Fitting a helical minibinder to Arabidopsis chloroplast chaperonin 10

This site on the chloroplastic 10 kDa chaperonin 2 of Arabidopsis thaliana mixes greasy side chains, charged groups and exposed backbone across strands, loops and short helices. A binder has to cover the nonpolar parts without stranding polar groups that would otherwise be in water. Here a 77-residue minibinder approaches it with two helices. All structures and binding effects below are computed predictions, not laboratory measurements.

Target sequence: IKAISTKWEPTKVVPQADRVLVRLEDLPIKSSGGVLLPKAAVKFERYLTGEIISVGSEVGQQVGPGKRVLFSDVSAYEVDLGTDARHCFCKESDLLALVE

Starting binder: SIEELEEELRIVDRILRYIEEMMRILDENYRKNGGNMSPERREAIRRFRENVLEEAMRYFREYKREVERELERLRAQ

Computed backbone of the complex, before any changes:
């Protein structure tokens, strides 16, 4: 008997405080082949893009679901919601740019 | 091997597209919201664009050329 994975509806996940939930765009670096030059990895590893899915209660009104963001991953961490997409939480203060 | 270099080209192309998307988001935000930014914020964005994104773009474009040259060399054997 196969256990059924629980899927979470990302829009119903509510981040705490000043956090946002972001659906990540695919990362360009893969581990197959294993090696990109360390210089290249350092240059952009700390920055990610994605779409805001939900926001915490302390997040400013300019930041909302559906907006696309470029952000620093300093305080971000990935969460598994049981979907095919990758998601992470990050602080509003780590957002560098936001558009829709 | 040829197969390994072909995979590296695919990865580099994906990296270049990702950097281009970062630049697009940054530039659109600047265009729409730059007037509401402090001078310090605008300068920080400019330096980020120049020192992180543009530098990465130059690096990966050159890396791609190197991989393409080596792939061409191996295929000519």
């Amino acid at each position: 008997i196969k256990a059924i994975s629980t899927k979470w509806e990302p829009t119903k996940v509510v981040p705490q405080a000043d956090r946002v939930l972001v659906r990540l765009e695919d990362l360009p670096i893969k581990s197959s082949g294993g090696v990109l030059l360390p210089k290249a990895a350092v240059k952009f590893e700390r920055y990610l893009t994605g779409e805001i899915i939900s926001v915490g209660s302390e997040v400013g009104q300019q930041v909302g679901p559906g907006k696309r963001v470029l952000f620093s991953d300093v305080s971000a961490y990935e969460v598994d919601l049981g979907t095919d997409a990758r998601h992470c939480f990050c602080k509003e203060s780590d957002l560098l740019a936001l558009v829709e | 091997s040829i197969e390994e270099l072909e995979e590296e080209l695919r990865i580099v192309d994906r990296i270049l597209r990702y950097i281009e998307e970062m630049m697009r988001i940054l530039d659109e935000n600047y265009r729409k919201n730059g007037g509401n930014m402090s001078p310090e914020r605008r300068e920080a964005i400019r330096r980020f664009r120049e020192n992180v994104l543009e530098e990465a773009m130059r690096y990966f474009r050159e890396y791609k050329r190197e991989v393409e040259r080596e792939l061409e060399r191996l295929r000519a054997q």

Edits always refer to the binder, and each variant is built on and compared with the best design so far.

1. N29Q+R41K+E55S: predicted binding is about level with the starting design. Originally, N29 and R41 hydrogen-bond to the backbone of target L98 and L96, and E55 forms a salt bridge with target K43. The variant cannot be placed reliably, so the contacts do not explain the tie.

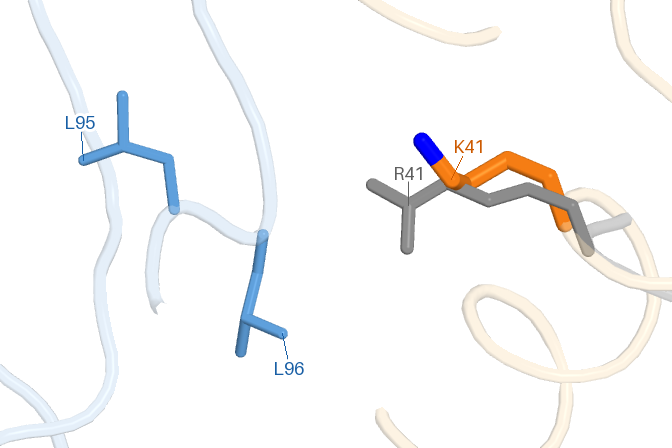
R41K overlaid on the earlier pose near target L95 and L96, with the old side chain gray, the new one orange and target residues blue. Dashes in these pictures mark polar contacts in a single prediction; only those that persist from model to model count as bonds in the text.

2. R24K appears neutral in the calculation. Neither side chain holds a steady target contact, and the positive charge is kept. Elsewhere, binder I11 slips off target L36 and binder M22 off target T49, at no apparent cost.

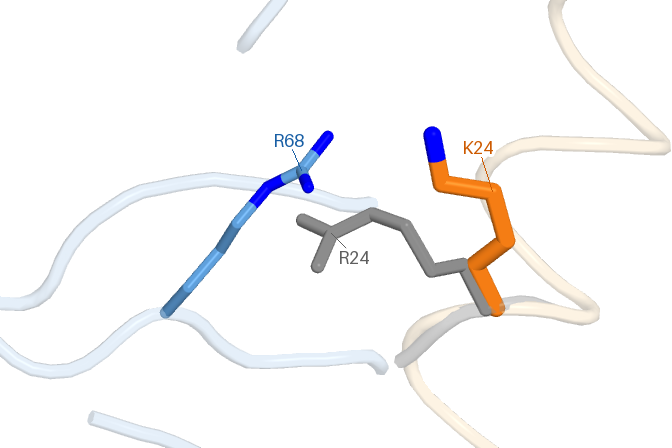
R24K beside target R68.

3. The next change is E7D+K32R, and the predicted outcome is no real difference. Both edits conserve charge at the margins: position 7 makes no lasting contact, and either residue at 32 only grazes target E100.

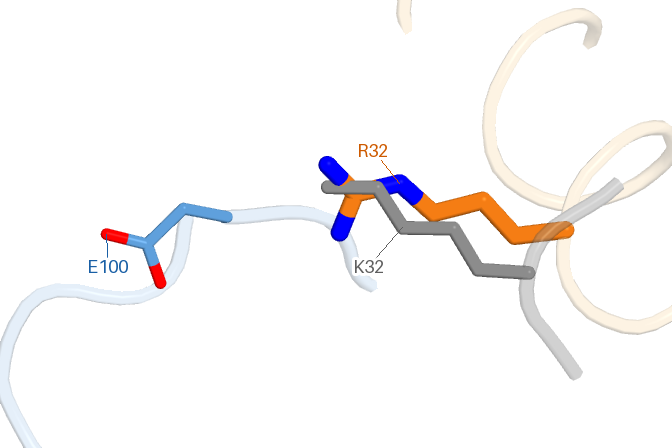
K32R beside target E100.

4. Introduced together, R24E+F48E+Y59H loosen predicted binding, and no dependable pose emerges. F48 in the second helix had rested on target Y47, L70 and L96, and Y59 on target A40. A carboxylate against that greasy patch is a plausible culprit, though the edits are not separated.

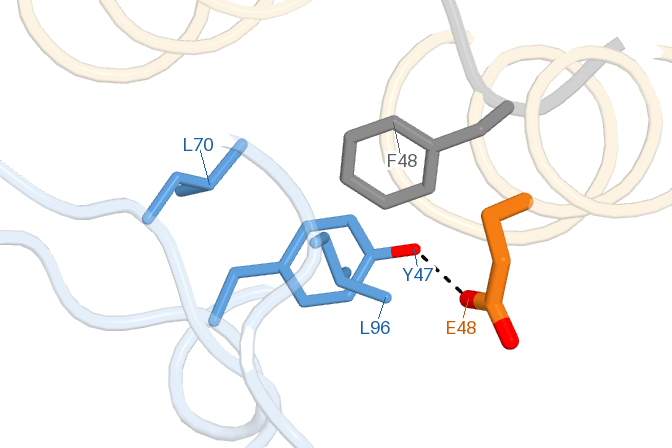
F48E with target Y47, L70 and L96.

5. Next to the starting design, I25V+L26S is expected to bind worse. In the first helix, I25 had covered target T49 and R68, and L26 target L70. Shrinking both neighbors may leave too little nonpolar contact, but the new pose is too uncertain to tell.

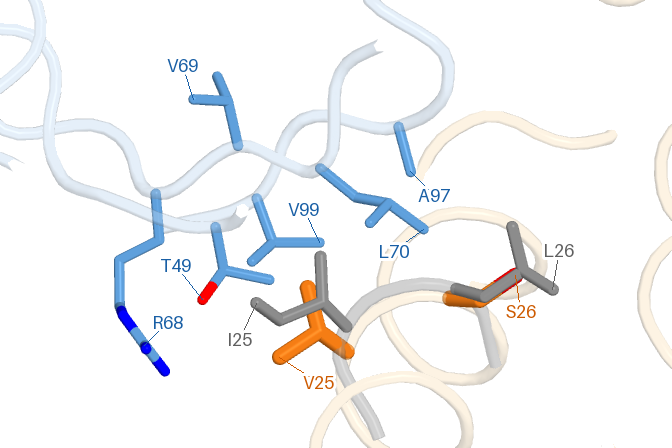
I25V+L26S overlaid on the earlier pose, with target T49, R68, L70 and V99.

6. In this model, M22Y+N33V+R41L leaves the binder worse at binding, without a trustworthy pose. M22 had nestled against target Y47, T49 and L70, where a rigid ring might fit poorly. The edits also replace N33, which brushed target L98, and remove R41's hydrogen-bonding group, so blame is unassigned.

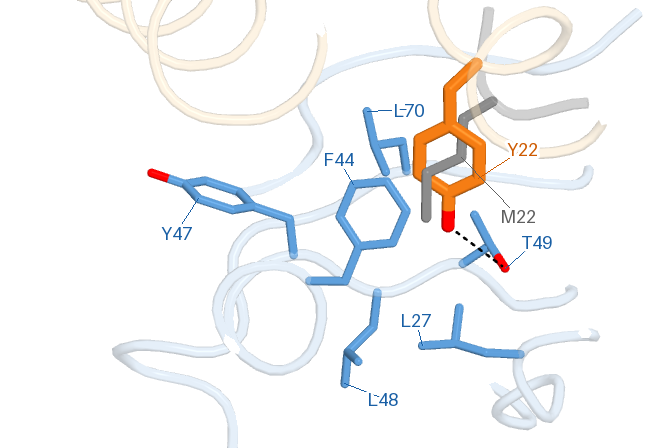
M22Y among target F44, Y47, T49 and L70.

7. Y18R+A56L+Y59G: the binder is likely looser, and its placement is unresolved. Y18 had touched target P28 and hydrogen-bonded to the target T49 backbone, while A56 had no regular partner. Glycine removes the ring that met target A40 and tends to destabilize helices, but any of these edits could contribute.

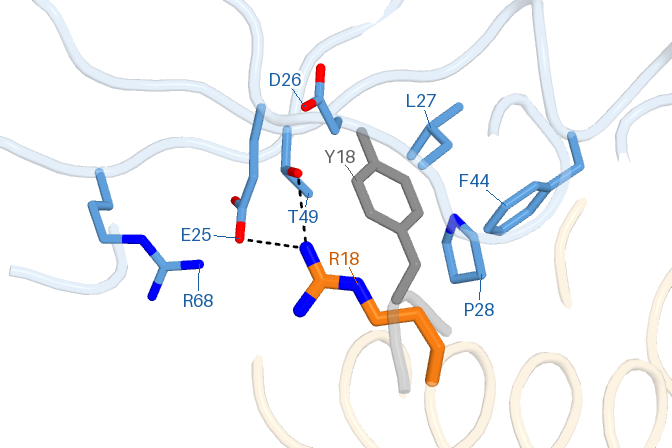
Y18R with target L27, P28, T49 and R68.

8. N29S+N51E appears to boost computed binding. Like asparagine, S29 sits against target A97 and L98 and hydrogen-bonds to the L98 backbone, while E51 just reaches target K43. Binder L26 gains target L96 and binder V52 gains target F44, although some first-helix contacts with target P28 and T49 lapse. The binder may be settling differently, and neither edit can take sole credit. Both carry forward.

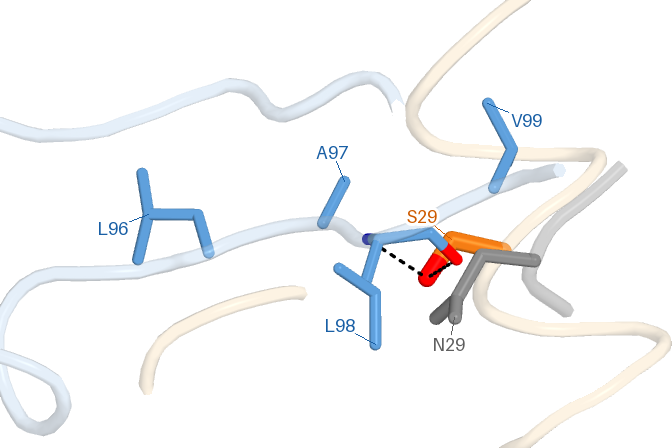
N29S with target A97, L98 and V99.

9. A single edit, V52L, is made, and the predicted result is a steep decline. In the second helix, valine had fitted against target K43, F44 and Y47. Leucine yields no reliable pose, suggesting that this spot lacks room for a longer branched side chain.

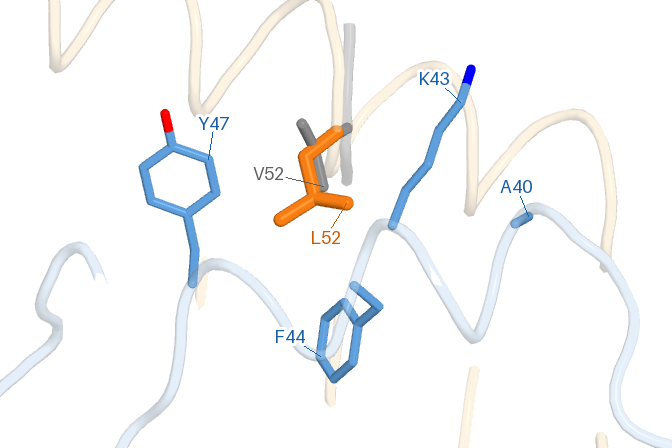
V52L with target K43, F44 and Y47.

10. Built into the best design so far, N33M+R41Q+Y63K weakens modelled binding. N33 and R41 lose their hydrogen bonds to the backbone of target L98 and L95, and position 63 leaves target L36. Binder M22 and L26 also part from target Y47 and L70, respectively, so the cost may be spread widely.

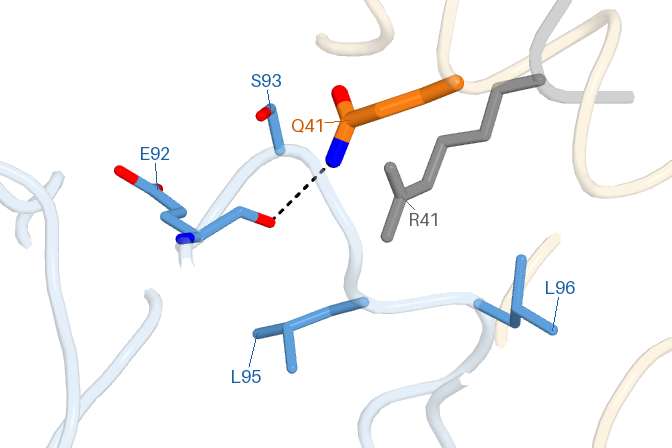
R41Q with target S93, L95 and L96.

11. Compared with the best design so far, Y18I is predicted to bind far worse. The tyrosine had spanned target L27, P28 and F44, and the variant has no convincing pose. In this background, the smaller isoleucine may be unable to replace the ring's coverage.

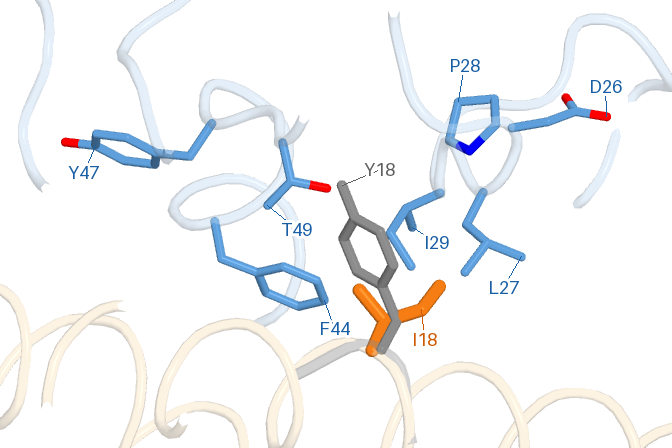
Y18I with target L27, P28 and F44.

12. In the model, F60M leaves a poorer binder. Phenylalanine in the second helix had lain against target A41 and F44, whereas methionine makes no stable contact. Hydrogen bonds gained elsewhere do not compensate, which suggests that the broad, rigid ring matters here.

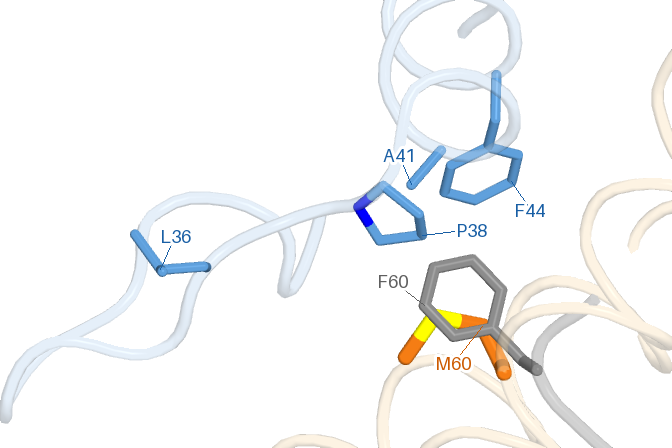
F60M with target P38, A41 and F44.

13. S29A: binding is likely weaker. Alanine still touches target A97 but loses both the packing and the backbone hydrogen bond with target L98. Since only a hydroxyl is removed, that polar link probably helps hold the binder against the strand.

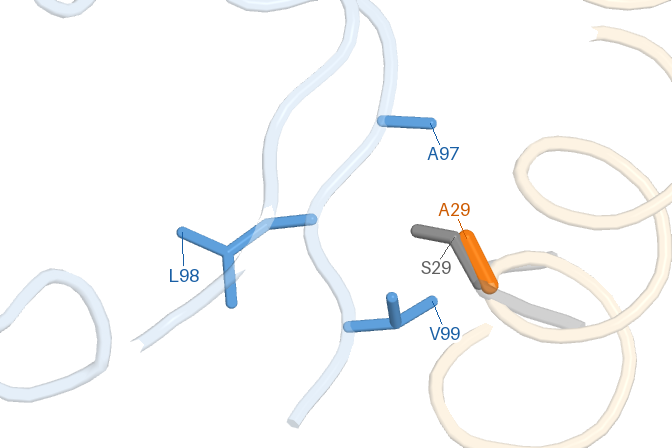
S29A with target A97 and L98.

14. By the calculation, L26S+R41L looks neutral. S26 gives up target L70 and L96 and only skims target A97, while L41 trades a backbone hydrogen bond for packing on target L96. Binder R14 regains target P28, and binder Y18 and M22 engage target T49. These gains may offset the losses, but the variant is not kept.

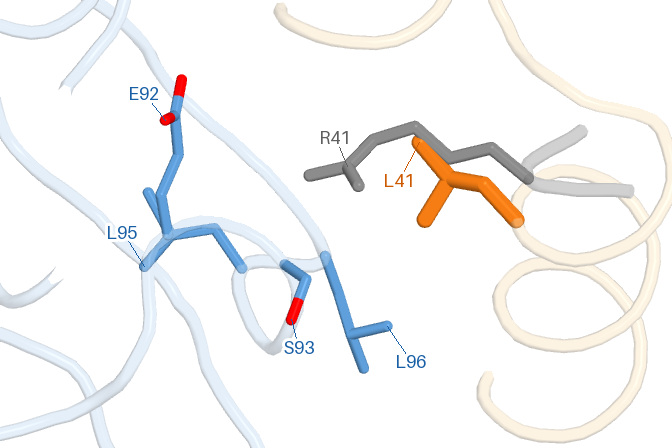
R41L with target S93, L95 and L96.

15. The binder next receives I25M, and the forecast is an improvement. Methionine keeps isoleucine's contacts with target T49, R68 and V99 and extends to V69 and L70. A long, flexible, unbranched side chain seems to reach farther across these strands. M25 carries forward.

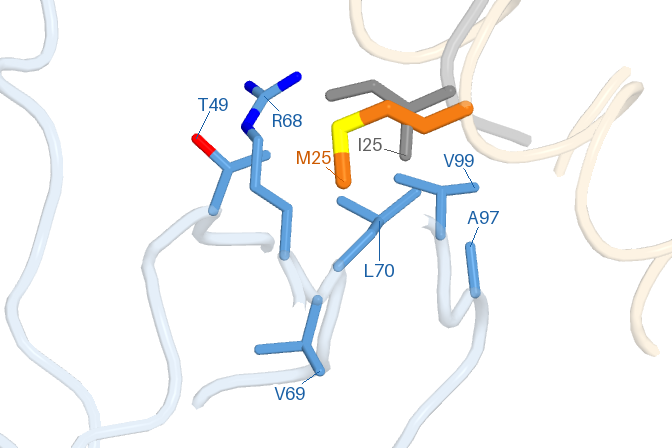
I25M with target T49, R68, V69, L70 and V99.

16. Added to this new design, Y18T preserves predicted binding. Threonine still meets target P28 and F44 but gives up target L27 and a hydrogen bond to target T49. Given variant 11, this tolerance is surprising, and perhaps M25 makes the ring less necessary. Y18 stays for now.

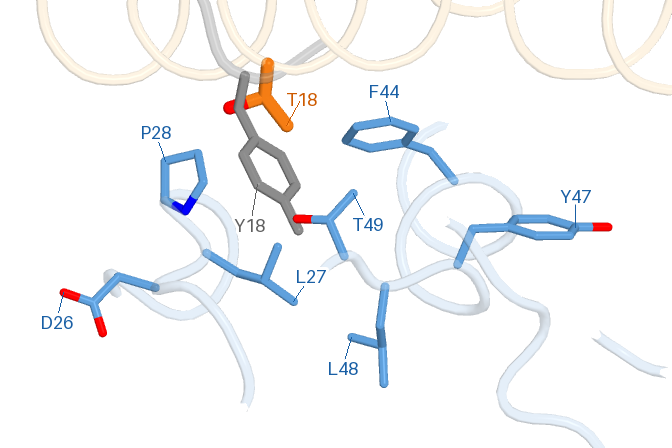
Y18T with target L27, P28, F44 and T49.

17. Against the best design so far, Y18I+R41Q+F48A is expected to bind better. I18 keeps target L27 and P28 but loses F44 and T49. Q41 drops the hydrogen bond to target L95 and grazes S93, and A48 retains only target Y47. Meanwhile, binder I45 gains target L96. Trimming bulk may let the helices seat differently, though the contacts alone do not explain the gain. Y18I was very costly by itself before M25 arrived, so its effect appears to depend on context. All three edits carry forward.

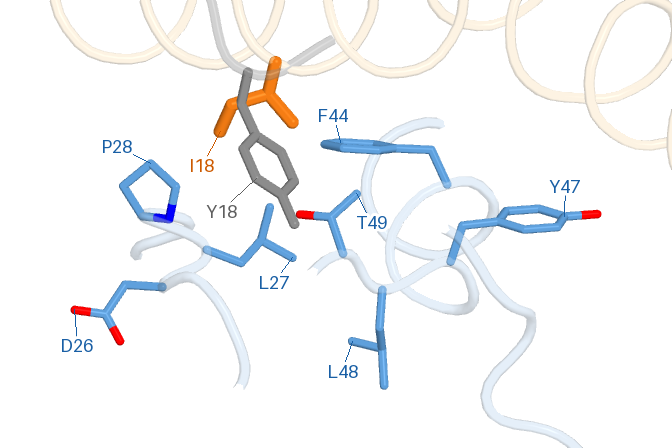
Y18I with target L27, P28, F44 and T49.

18. In this model, Y59F leaves binding no better or worse. Either ring lies on target P38 and A40, so the hydroxyl seems dispensable. Y59 is retained.

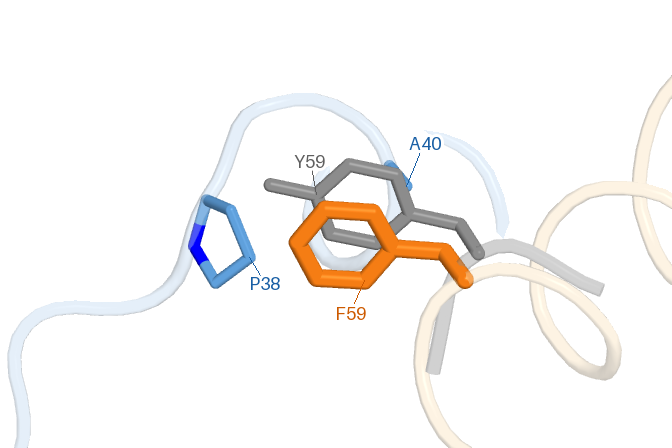
Y59F with target P38 and A40.

19. M25D+I45S: the binder is likely far looser, with no credible pose. M25 had covered target T49, R68, V69, L70 and V99, and I45 had covered target L96. Both greasy side chains become short and polar, and nearby target R68 apparently cannot make up for that. Their separate costs are unknown.

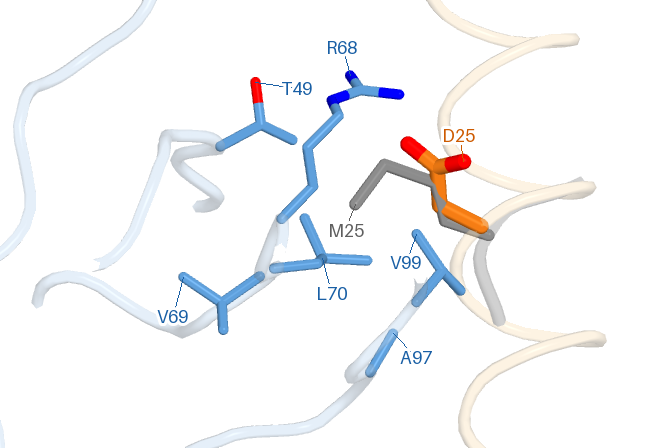
M25D overlaid on the earlier pose, with target T49, R68, V69, L70 and V99.

The best design overall is variant 17, carrying Y18I+I25M+N29S+R41Q+F48A+N51E. It is predicted to bind far better than the start, with a confidently modelled interface.

Final binder: SIEELEEELRIVDRILRIIEEMMRMLDESYRKNGGNMSPEQREAIRRAREEVLEEAMRYFREYKREVERELERLRAQ

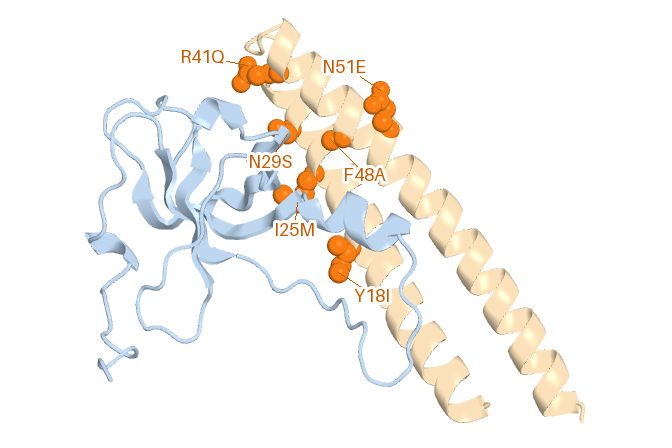
The final complex, with the target pale blue, the binder pale orange and side chains that differ from the start as orange spheres.

For this target, the predictions favor a mostly nonpolar face with a few polar anchors. On the binder's first helix, that means flexible methionines at 22 and 25 over the target strands around T49 and L70, and a small hydrogen-bonding residue at 29 for the target L98 backbone. Binder E21 keeps a salt bridge to target R68, though it is never edited. Target L96 is covered by binder L26 and I45. On the second helix, the predictions favor compact valine at 52, phenylalanine at 60 against target F44, and either tyrosine or phenylalanine at 59.

They disfavor leucine at binder position 52, losing the ring at 60 and losing the hydroxyl at 29. Acidic residues at 25 or 48 also look risky, though both appear only alongside other edits. Smaller side chains at binder positions 18, 41 and 48 are favored as a set alongside M25, so those positions are best judged together.